# Substitutions in an antibody Fv facing an acidic patch

A surface crowded with carboxylates poses a chemical problem: water solvates it well, and a binder must repay the cost of displacing that water. The site studied here was such a patch, spread over strands and loops of a bacterial biotin carboxyl carrier protein, a subunit of acetyl-CoA carboxylase. All structures and binding outcomes came from computation, not measurement.

Target sequence: MQEVKATMAGSVWKITVKPGEVVEEDQDIVILESMKMEIPIGAEDDGTVKEIKVAEGDFVNEGDVIAIIE

Starting Fv: VH: EVQLQQSGADLVKPGASVKLSCTASGFTISKSFIHWVKQRPEQGLEWIGRIKVSTGKLKYDPKFQGKATITTDTSSNTAYLQLSSLTSEDTAVYYCASRYFVDNKKKVYWGQGTSVTVSS VL: DIQMTQSPASLSASVGETVTITCRASGNIKGYLAWYQQKQGKSPQLLVYSASNLADGVPSRFSGSGSGTQYSLKINSLQPEDFGSYYCQHYLNNLVTFGGGTKLEIK

Predicted starting complex, target first:
């Protein structure tokens, strides 16, 4: 089980996967917008998306859990 | 246009080493994995190993541990495969390949291959 | 280690026919399976990833299916450019193993 965490504070601009989707290491899960920059947040390992904990437009802080990959 | 350009064919003696190059154009390798694949004329594709370029993390097939060394130079956008202690079993075409995601779709770009011939 | 058994090793077919190539994994690879096409003297090209996702630019006459240990590549209405070699590849657990290949020849 892998917790995908925000690497910095920002707004969720895009969610690029869905629950049940199979993902590979480094595949983007969410793209944050912070200070006019797009910050991709990717899977650290292969897995299947169990849960997306955020919605597009949500604000997150560094370290917040965005998604669960099993 | 995305390309992986590999170094030219090599004729080498048994016991020597060779270092093959794979240079990317049209993208930067720093966000990709670079894989190396061997193909002997009468055999299929054999995975040698790969590097996660952003971190330098390596994985090798156990068959190639000690035989193959994968490195990169991100400033020249180039990956390398070094083969040591060459024998006739190392005579093959060697491919580099880059795993990359564009718009969340998997892309795999392949070099044209480098022929290595080990002979006396 | 997970071994891939690909069959058939060779296959002859005519233009317009439909063919199926299969791969069996020695353990559950959870859909982490790709299919590659390789023409004589050329590098391999990705056809399918994640068992059933077509790579960009791949004609819809190609389809992948399967789960667990059993996977298939189907090619509907063969075209002249489809003849060549086909390889399955698992990539679970950050390791890669290719199947033995299938040579698809014109009848």
């Amino acid at each position: 089980m892998q917790e995908v965490k925000a690497t910095m504070a920002g707004s969720v601009w895009k969610i690029t996967v869905k629950p049940g989707e199979v993902v590979e290491e480094d595949q983007d899960i969410v793209i944050l917008e912070s200070m006019k920059m797009e910050i991709p947040i990717g899977a650290e390992d292969d897995g299947t998306v169990k849960e997306i904990k955020v919605a597009e437009g949500d604000f997150v802080n560094e370290g917040d859990v965005i998604a669960i990959i099993e | 246009e995305v390309q992986l350009q590999q170094s030219g064919a090599d004729l080498v003696k048994p016991g020597a080493s060779v270092k093959l190059s794979c240079t990317a154009s049209g993208f930067t390798i720093s966000k990709s994995f670079i894989h190396w694949v061997k193909q002997r004329p009468e055999q299929g594709l054999e995975w040698i190993g790969r590097i996660k370029v952003s971190t330098g993390k390596l994985k090798y097939d156990p068959k190639f541990q000690g035989k193959a060394t994968i490195t990169t130079d991100t400033s020249s956008n180039t990956a390398y495969l070094q083969l040591s202690s060459l024998t006739s079993e190392d005579t093959a075409v060697y491919y580099c390949a880059s795993r990359y995601f564009v718009d969340n779709k998997k892309k795999v770009y392949w070099g044209q291959g480098t022929s290595v011939t080990v002979s006396s | 280690d997970i071994q891939m058994t690909q069959s058939p090793a060779s296959l002859s077919a005519s233009v317009g026919e439909t063919v199926t190539i299969t791969c069996r994994a020695s353990g559950n690879i959870k859909g982490y399976l790709a299919w590659y096409q390789q023409k004589q003297g050329k590098s391999p090209q990705l056809l399918v990833y994640s068992a059933s996702n077509l790579a960009d630019g791949v004609p819809s006459r190609f389809s992948g299916s399967g789960s667990g240990t059993q996977y298939s590549l189907k090619i509907n209405s063969l075209q002249p450019e489809d003849f060549g070699s086909y390889y399955c590849q698992h990539y679970l657990n950050n390791l890669v193993t290719f199947g033995g290949g299938t040579k698809l020849e014109i009848k």

H: and L: mark the binder's heavy and light chains, and unprefixed residues are the target's. Numbering is sequential along each chain.

## Candidate 1: H:F101V

According to the prediction, H:F101V made the binder worse at holding the target. The CDR-H3 phenylalanine had rested against E24 and Q27. Valine probably lacked the reach to replace it, though the variant could not be placed reliably. The starting design remained the running best.

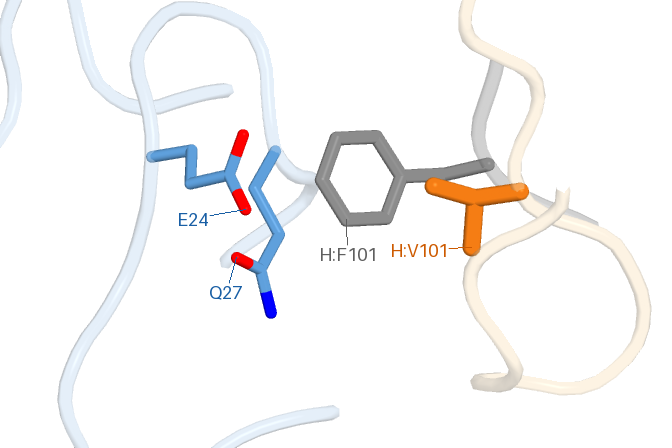
H:F101V overlaid on the earlier pose near E24 and Q27, with the old side chain gray, the new one orange and target residues blue. In every panel, a dashed line is a polar contact in that particular model; a bond that most other predictions lack is treated as absent in the text.

## Candidate 2: H:R50K and H:N104D

Against the running best, H:R50K with H:N104D was predicted to give a poorer binder. H:R50 in CDR-H2 had formed a salt bridge with E25, and H:N104 in CDR-H3 a hydrogen bond to the T16 backbone. No dependable pose emerged, and both substitutions were dropped. Either the shorter cation or the added negative charge could have been responsible.

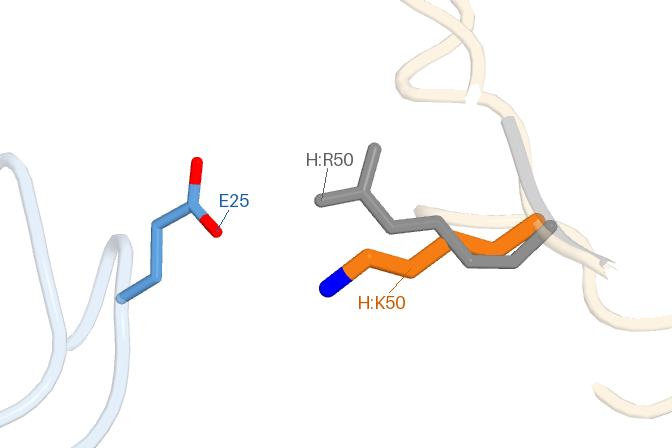
H:R50K overlaid on the earlier pose, with E25.

## Candidate 3: H:R99T and L:N93S

In the model, H:R99T with L:N93S appeared to improve binding. Threonine in CDR-H3 gave up arginine's salt bridge to E24 and hydrogen bond to the E25 backbone. In CDR-L3, a glancing contact with D46 became a hydrogen bond from the L:S93 backbone.

The pose shifted. H:R50 gained a salt bridge to D26, while H:K52 settled against D26 and bonded to its backbone. H:F33 lost its packing against E25, H:K52 its E25 bridge and H:N104 its T16 bond. The rearrangement may explain the gain, but neither substitution was isolated. Both were carried forward.

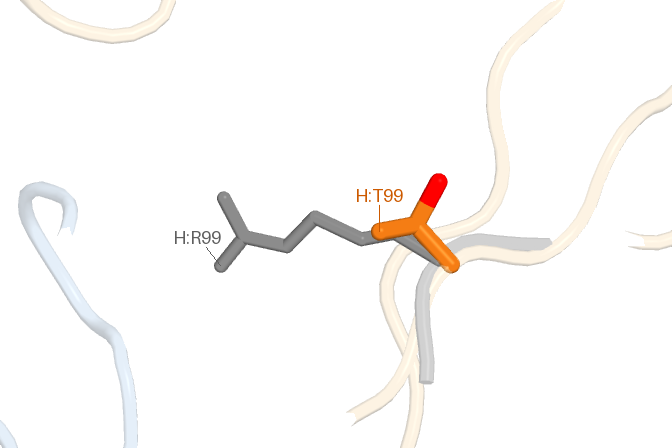
H:R99T, with the old binder overlaid on the new pose and no target residue near enough to draw.

## Candidate 4: H:K106Y

Compared with the running best, the binder carrying H:K106Y showed a large loss of predicted affinity. The CDR-H3 lysine had paired with E24, a salt bridge that neutral tyrosine cannot make, so the charge probably mattered. The candidate had no reliable pose and was discarded.

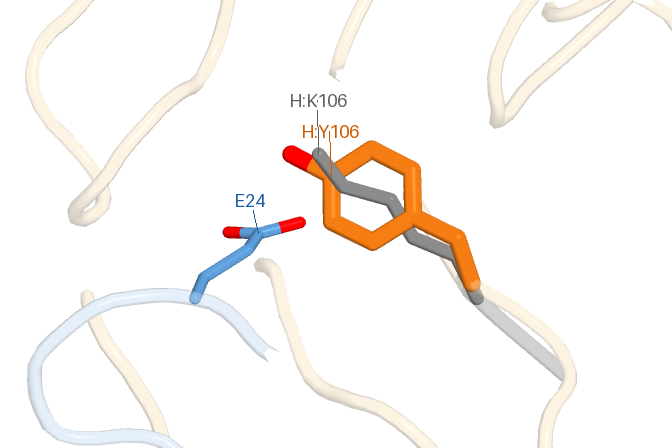
H:K106Y overlaid on the earlier pose, with E24.

## Candidate 5: H:F33V

Judged against the running best, the H:F33V variant's modelled hold was far looser. The CDR-H1 ring had lain against D26, and a small branched side chain presumably could not cover the same surface. Its placement was uncertain, and phenylalanine stayed.

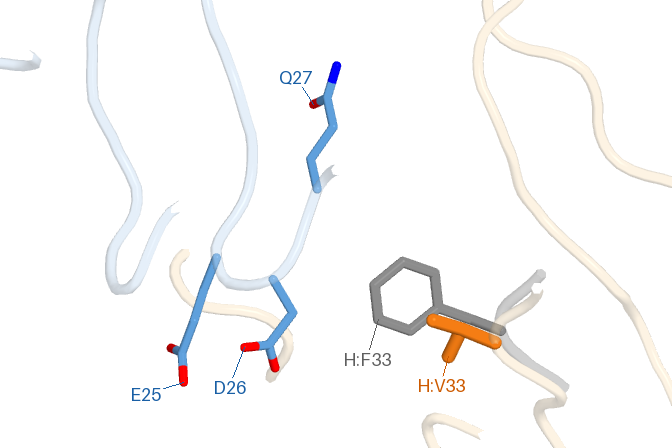
H:F33V overlaid on the earlier pose, with E25, D26 and Q27.

## Candidate 6: H:K106R

According to the prediction, H:K106R left the binder about as good at holding the target. Arginine preserved the E24 salt bridge and added packing there, while H:N104 lost a hydrogen bond to Q27. Either cation seemed adequate, and the running best kept lysine.

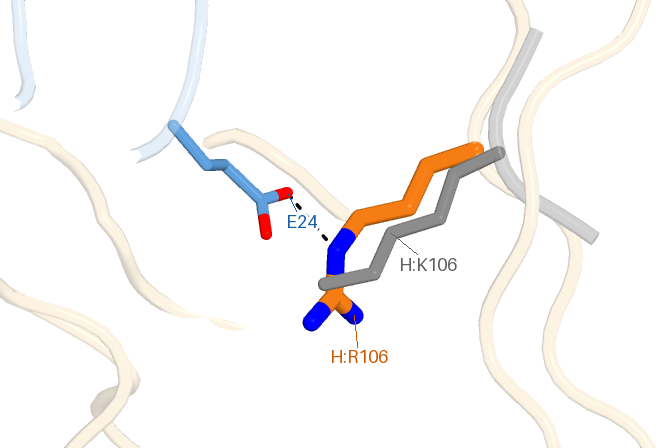
H:K106R beside E24.

## Candidate 7: H:K106R and L:Y91S

Against the running best, H:K106R with L:Y91S was predicted to give a far poorer binder. Both original residues had met E24, the lysine by charge and the CDR-L3 tyrosine by packing. No trustworthy pose resulted. Since H:K106R alone had been tolerated, losing the tyrosine was the likely cause. Neither was kept.

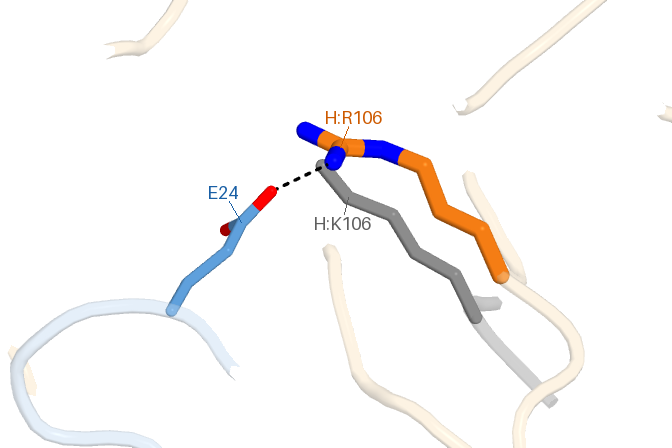
H:K106R in the paired candidate, with E24.

## Candidate 8: L:N94G

L:N94G appeared to improve computed binding and joined the running best. The CDR-L3 asparagine had hydrogen-bonded to the E25 backbone, whereas glycine only grazed E25. The bond from H:N104 to Q27 also disappeared. These losses did not explain the gain, though glycine may have eased strain in the loop.

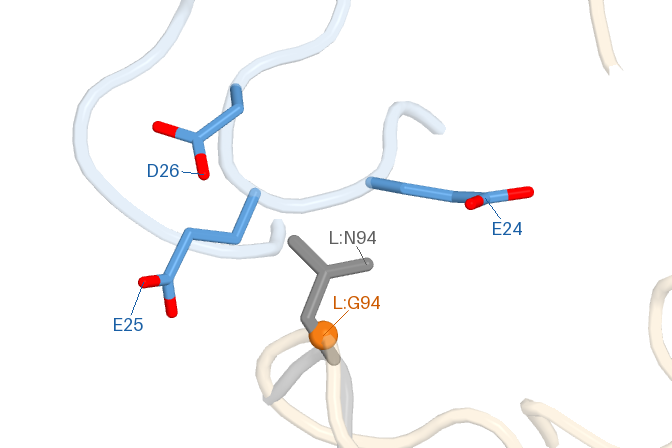
L:N94G with E24, E25 and D26.

## Candidate 9: H:K52R and H:F101V

Relative to the running best, H:K52R with H:F101V brought a large loss of predicted affinity. H:K52 in CDR-H2 had leaned on D26, bonded to its backbone and bridged to D28, while H:F101 had covered E24 and Q27. The candidate could not be positioned with confidence and was dropped. H:F101V had already hurt the starting design, so the effect of H:K52R remained unclear.

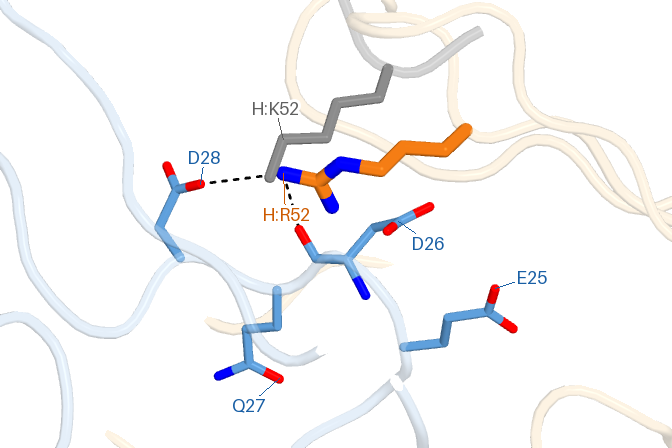
H:K52R with E25, D26, Q27 and D28.

## Candidate 10: H:R50S and L:Y91H

With H:R50S and L:Y91H, the predicted hold was far looser than that of the running best. Histidine still lay against E24, but serine forfeited the D26 salt bridge, and H:F33 lost its D26 packing. H:K52 traded its D28 bridge and D26 backbone bond for bridges to E25 and D26, and H:N104 regained its T16 bond. Disruption around D26 was a plausible cause, although histidine could have contributed. Neither was retained.

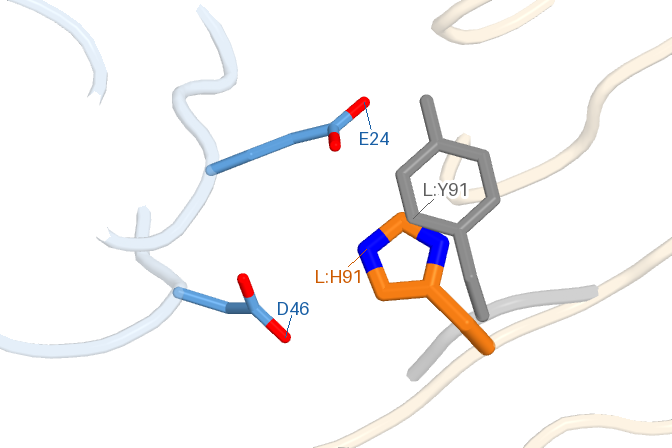
L:Y91H with E24 and D46, the old binder overlaid on the new pose.

## Candidate 11: H:Y100D

According to the prediction, H:Y100D made the binder better at holding the target. Neither residue at this CDR-H3 position made a lasting target contact, and H:K52 lost its bond to the D26 backbone. The contacts left the gain unexplained. Aspartate was carried forward.

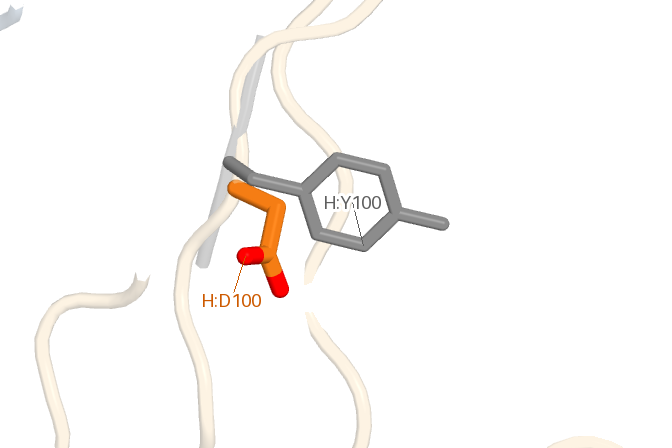
H:Y100D, with no target residue near enough to draw.

## Candidate 12: H:K31V

Against the running best, H:K31V was predicted to leave a poorer binder. The CDR-H1 lysine had formed a salt bridge with E38, while valine made no consistent contact. The missing charge pair probably accounted for the decline, and lysine stayed.

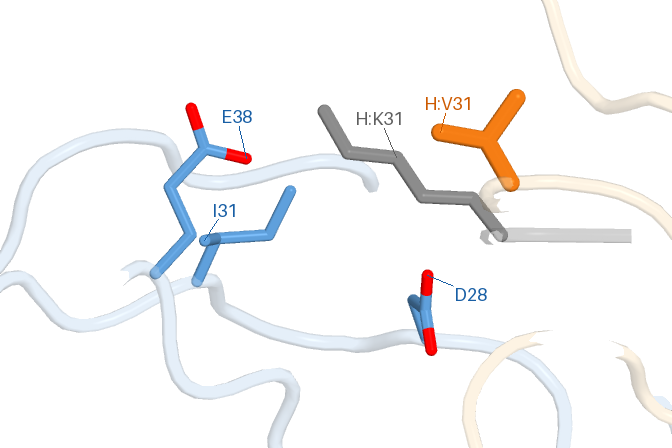
H:K31V with D28, I31 and E38.

## Candidate 13: H:N104G and L:L33F

H:N104G with L:L33F appeared to improve modelled binding. The asparagine had rested against E21, which glycine only brushed. In CDR-L1, neither leucine nor phenylalanine steadily engaged the target. An indirect effect on loop shape was possible, but the contacts gave no explanation or grounds to credit either substitution alone. Both entered the running best.

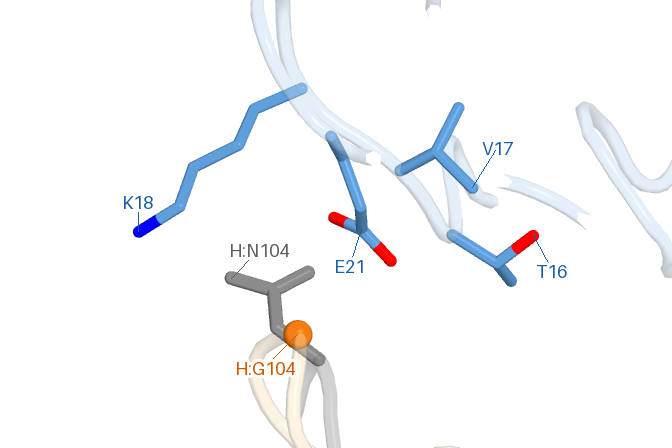
H:N104G with T16, V17, K18 and E21.

## Candidate 14: H:R50L and H:F101W

Compared with the running best, the binder carrying H:R50L and H:F101W showed a large loss of computed affinity. Tryptophan maintained the packing against E24 and Q27, but leucine lost the D26 salt bridge. That pointed toward the missing arginine, without clearing the bulkier ring. Both were dropped.

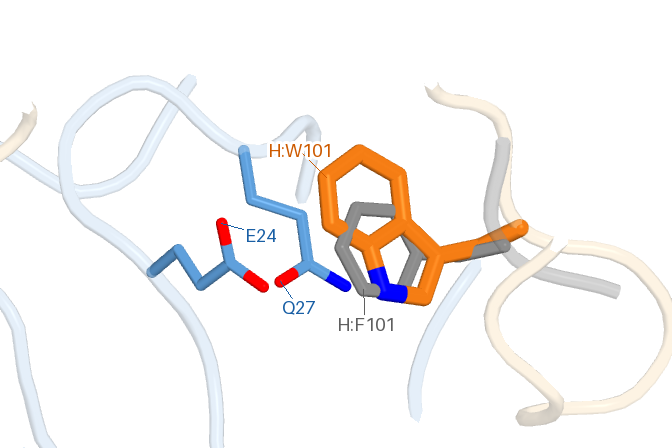
H:F101W with E24 and Q27.

## Candidate 15: L:Y91W and L:S93A

Judged against the running best, the predicted hold with L:Y91W and L:S93A was far looser. Tryptophan still met E24, and alanine preserved the backbone bond to D46. Although H:F33 gained contact with E24, H:F101 lost its packing there, H:K106 its E24 bridge and H:K31 its E38 bridge. The larger ring may have crowded its neighbours, but it was not tested alone. Neither substitution was kept.

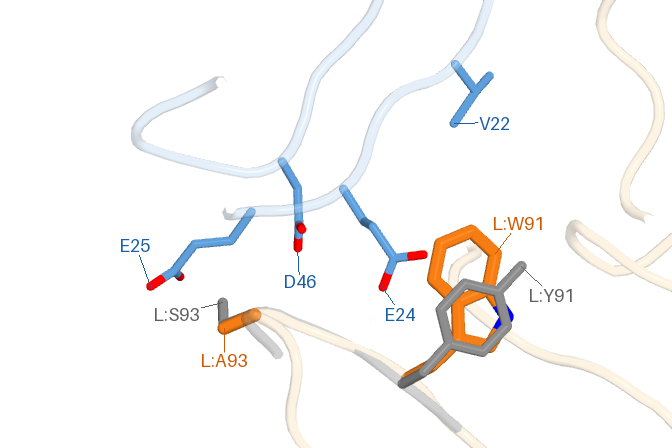
L:S93A and L:Y91W with V22, E24, E25 and D46.

## Candidate 16: H:F33Y

According to the prediction, H:F33Y made the binder worse at holding the target. Phenylalanine had covered D26 and Q27. Tyrosine kept the D26 packing and hydrogen-bonded to the E25 and Q27 backbones. Those bonds perhaps failed to repay the lost Q27 packing and the cost of desolvating a hydroxyl. Phenylalanine stayed.

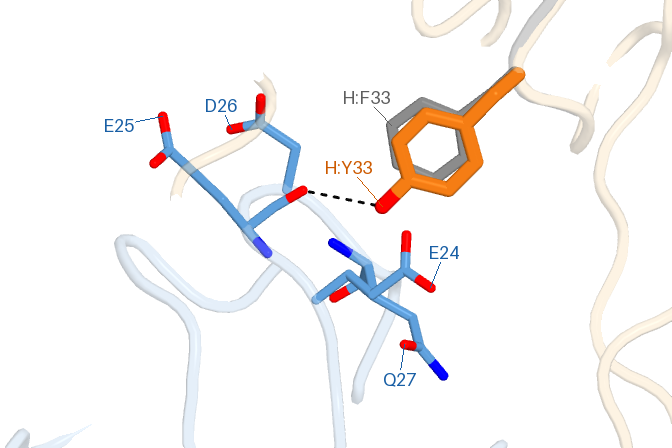
H:F33Y with E24, E25, D26 and Q27.

## Candidate 17: H:K57V and H:F101P

Against the running best, H:K57V with H:F101P was predicted to give a far poorer binder. The CDR-H2 lysine had packed against and charge-paired with D26, which valine scarcely reached. Proline kept contact with Q27 but not E24. H:K31 also lost its E38 bridge, and L:Y32 its E24 packing. Lost charge and altered CDR-H3 shape could both have contributed, and the pair was discarded.

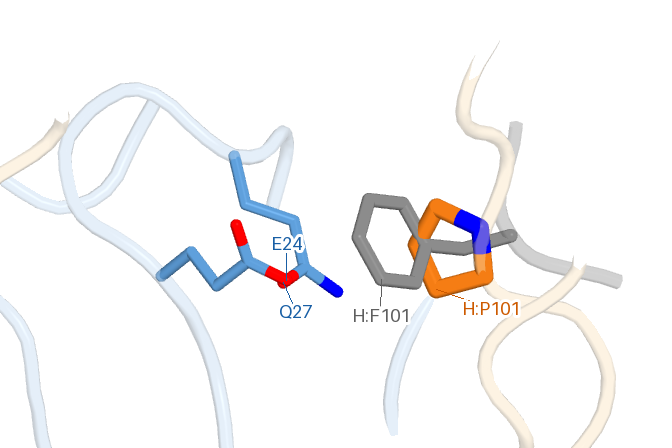
H:F101P with E24 and Q27.

## Candidate 18: H:R50L and L:Y32F

H:R50L with L:Y32F appeared to impair predicted binding severely. Leucine again gave up the D26 salt bridge. In CDR-L1, phenylalanine still lay against V22 and D46 but lost tyrosine's E24 packing and its bonds to the V23 and G47 backbones, presumably for lack of the hydroxyl. The effects could not be separated, and neither substitution was retained.

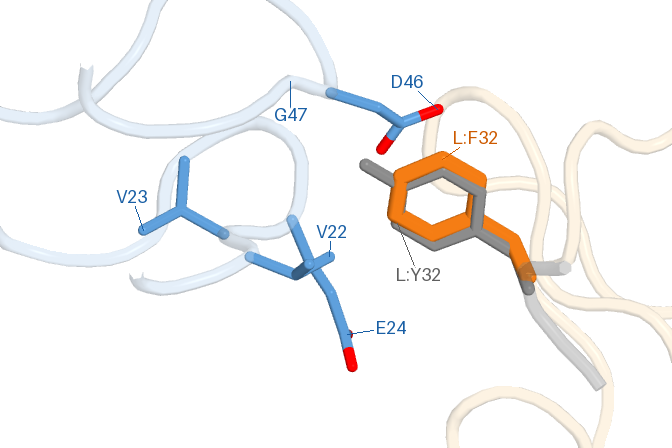
L:Y32F with V22, V23, E24, D46 and G47.

## The resulting design

Candidate 13 was the best overall, carrying H:R99T, H:Y100D, H:N104G, L:L33F, L:N93S and L:N94G. It was predicted to bind far better than the starting design, with a confidently modelled interface.

Final Fv: VH: EVQLQQSGADLVKPGASVKLSCTASGFTISKSFIHWVKQRPEQGLEWIGRIKVSTGKLKYDPKFQGKATITTDTSSNTAYLQLSSLTSEDTAVYYCASTDFVDGKKKVYWGQGTSVTVSS VL: DIQMTQSPASLSASVGETVTITCRASGNIKGYFAWYQQKQGKSPQLLVYSASNLADGVPSRFSGSGSGTQYSLKINSLQPEDFGSYYCQHYLSGLVTFGGGTKLEIK

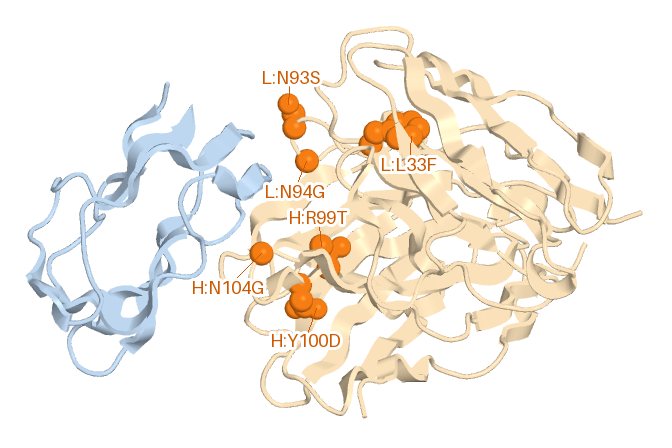
The final complex, with the target pale blue, the binder pale orange and side chains that differ from the start as orange spheres.

## What this target wanted from a binder

The predictions favored cations placed against particular carboxylates: H:K31 with E38, H:R50 and H:K57 with D26, H:K52 with D28, H:K59 with E25, and lysine or arginine at H:106 with E24. Single substitutions supported this at H:31 and H:106. The others were changed only in pairs or, for H:K59, never. Placement seemed to matter more than net charge, since improved candidates lost H:R99 and gained H:D100.

The models also favored particular aromatic rings: phenylalanine at H:33 against D26 and Q27 and at H:101 against E24 and Q27, tyrosine at L:91 against E24, and tyrosine at L:32 reaching the V23 and G47 backbones. L:S93 held D46 through its backbone, and glycine suited L:94 and, as part of a pair, H:104.

The predictions argued against removing the final interface's paired cations or shrinking its rings. Candidates with larger rings also fared worse, and extra hydrogen bonds did not guarantee a gain. The computed improvements came from changing nearby loop residues while those cations and rings were preserved.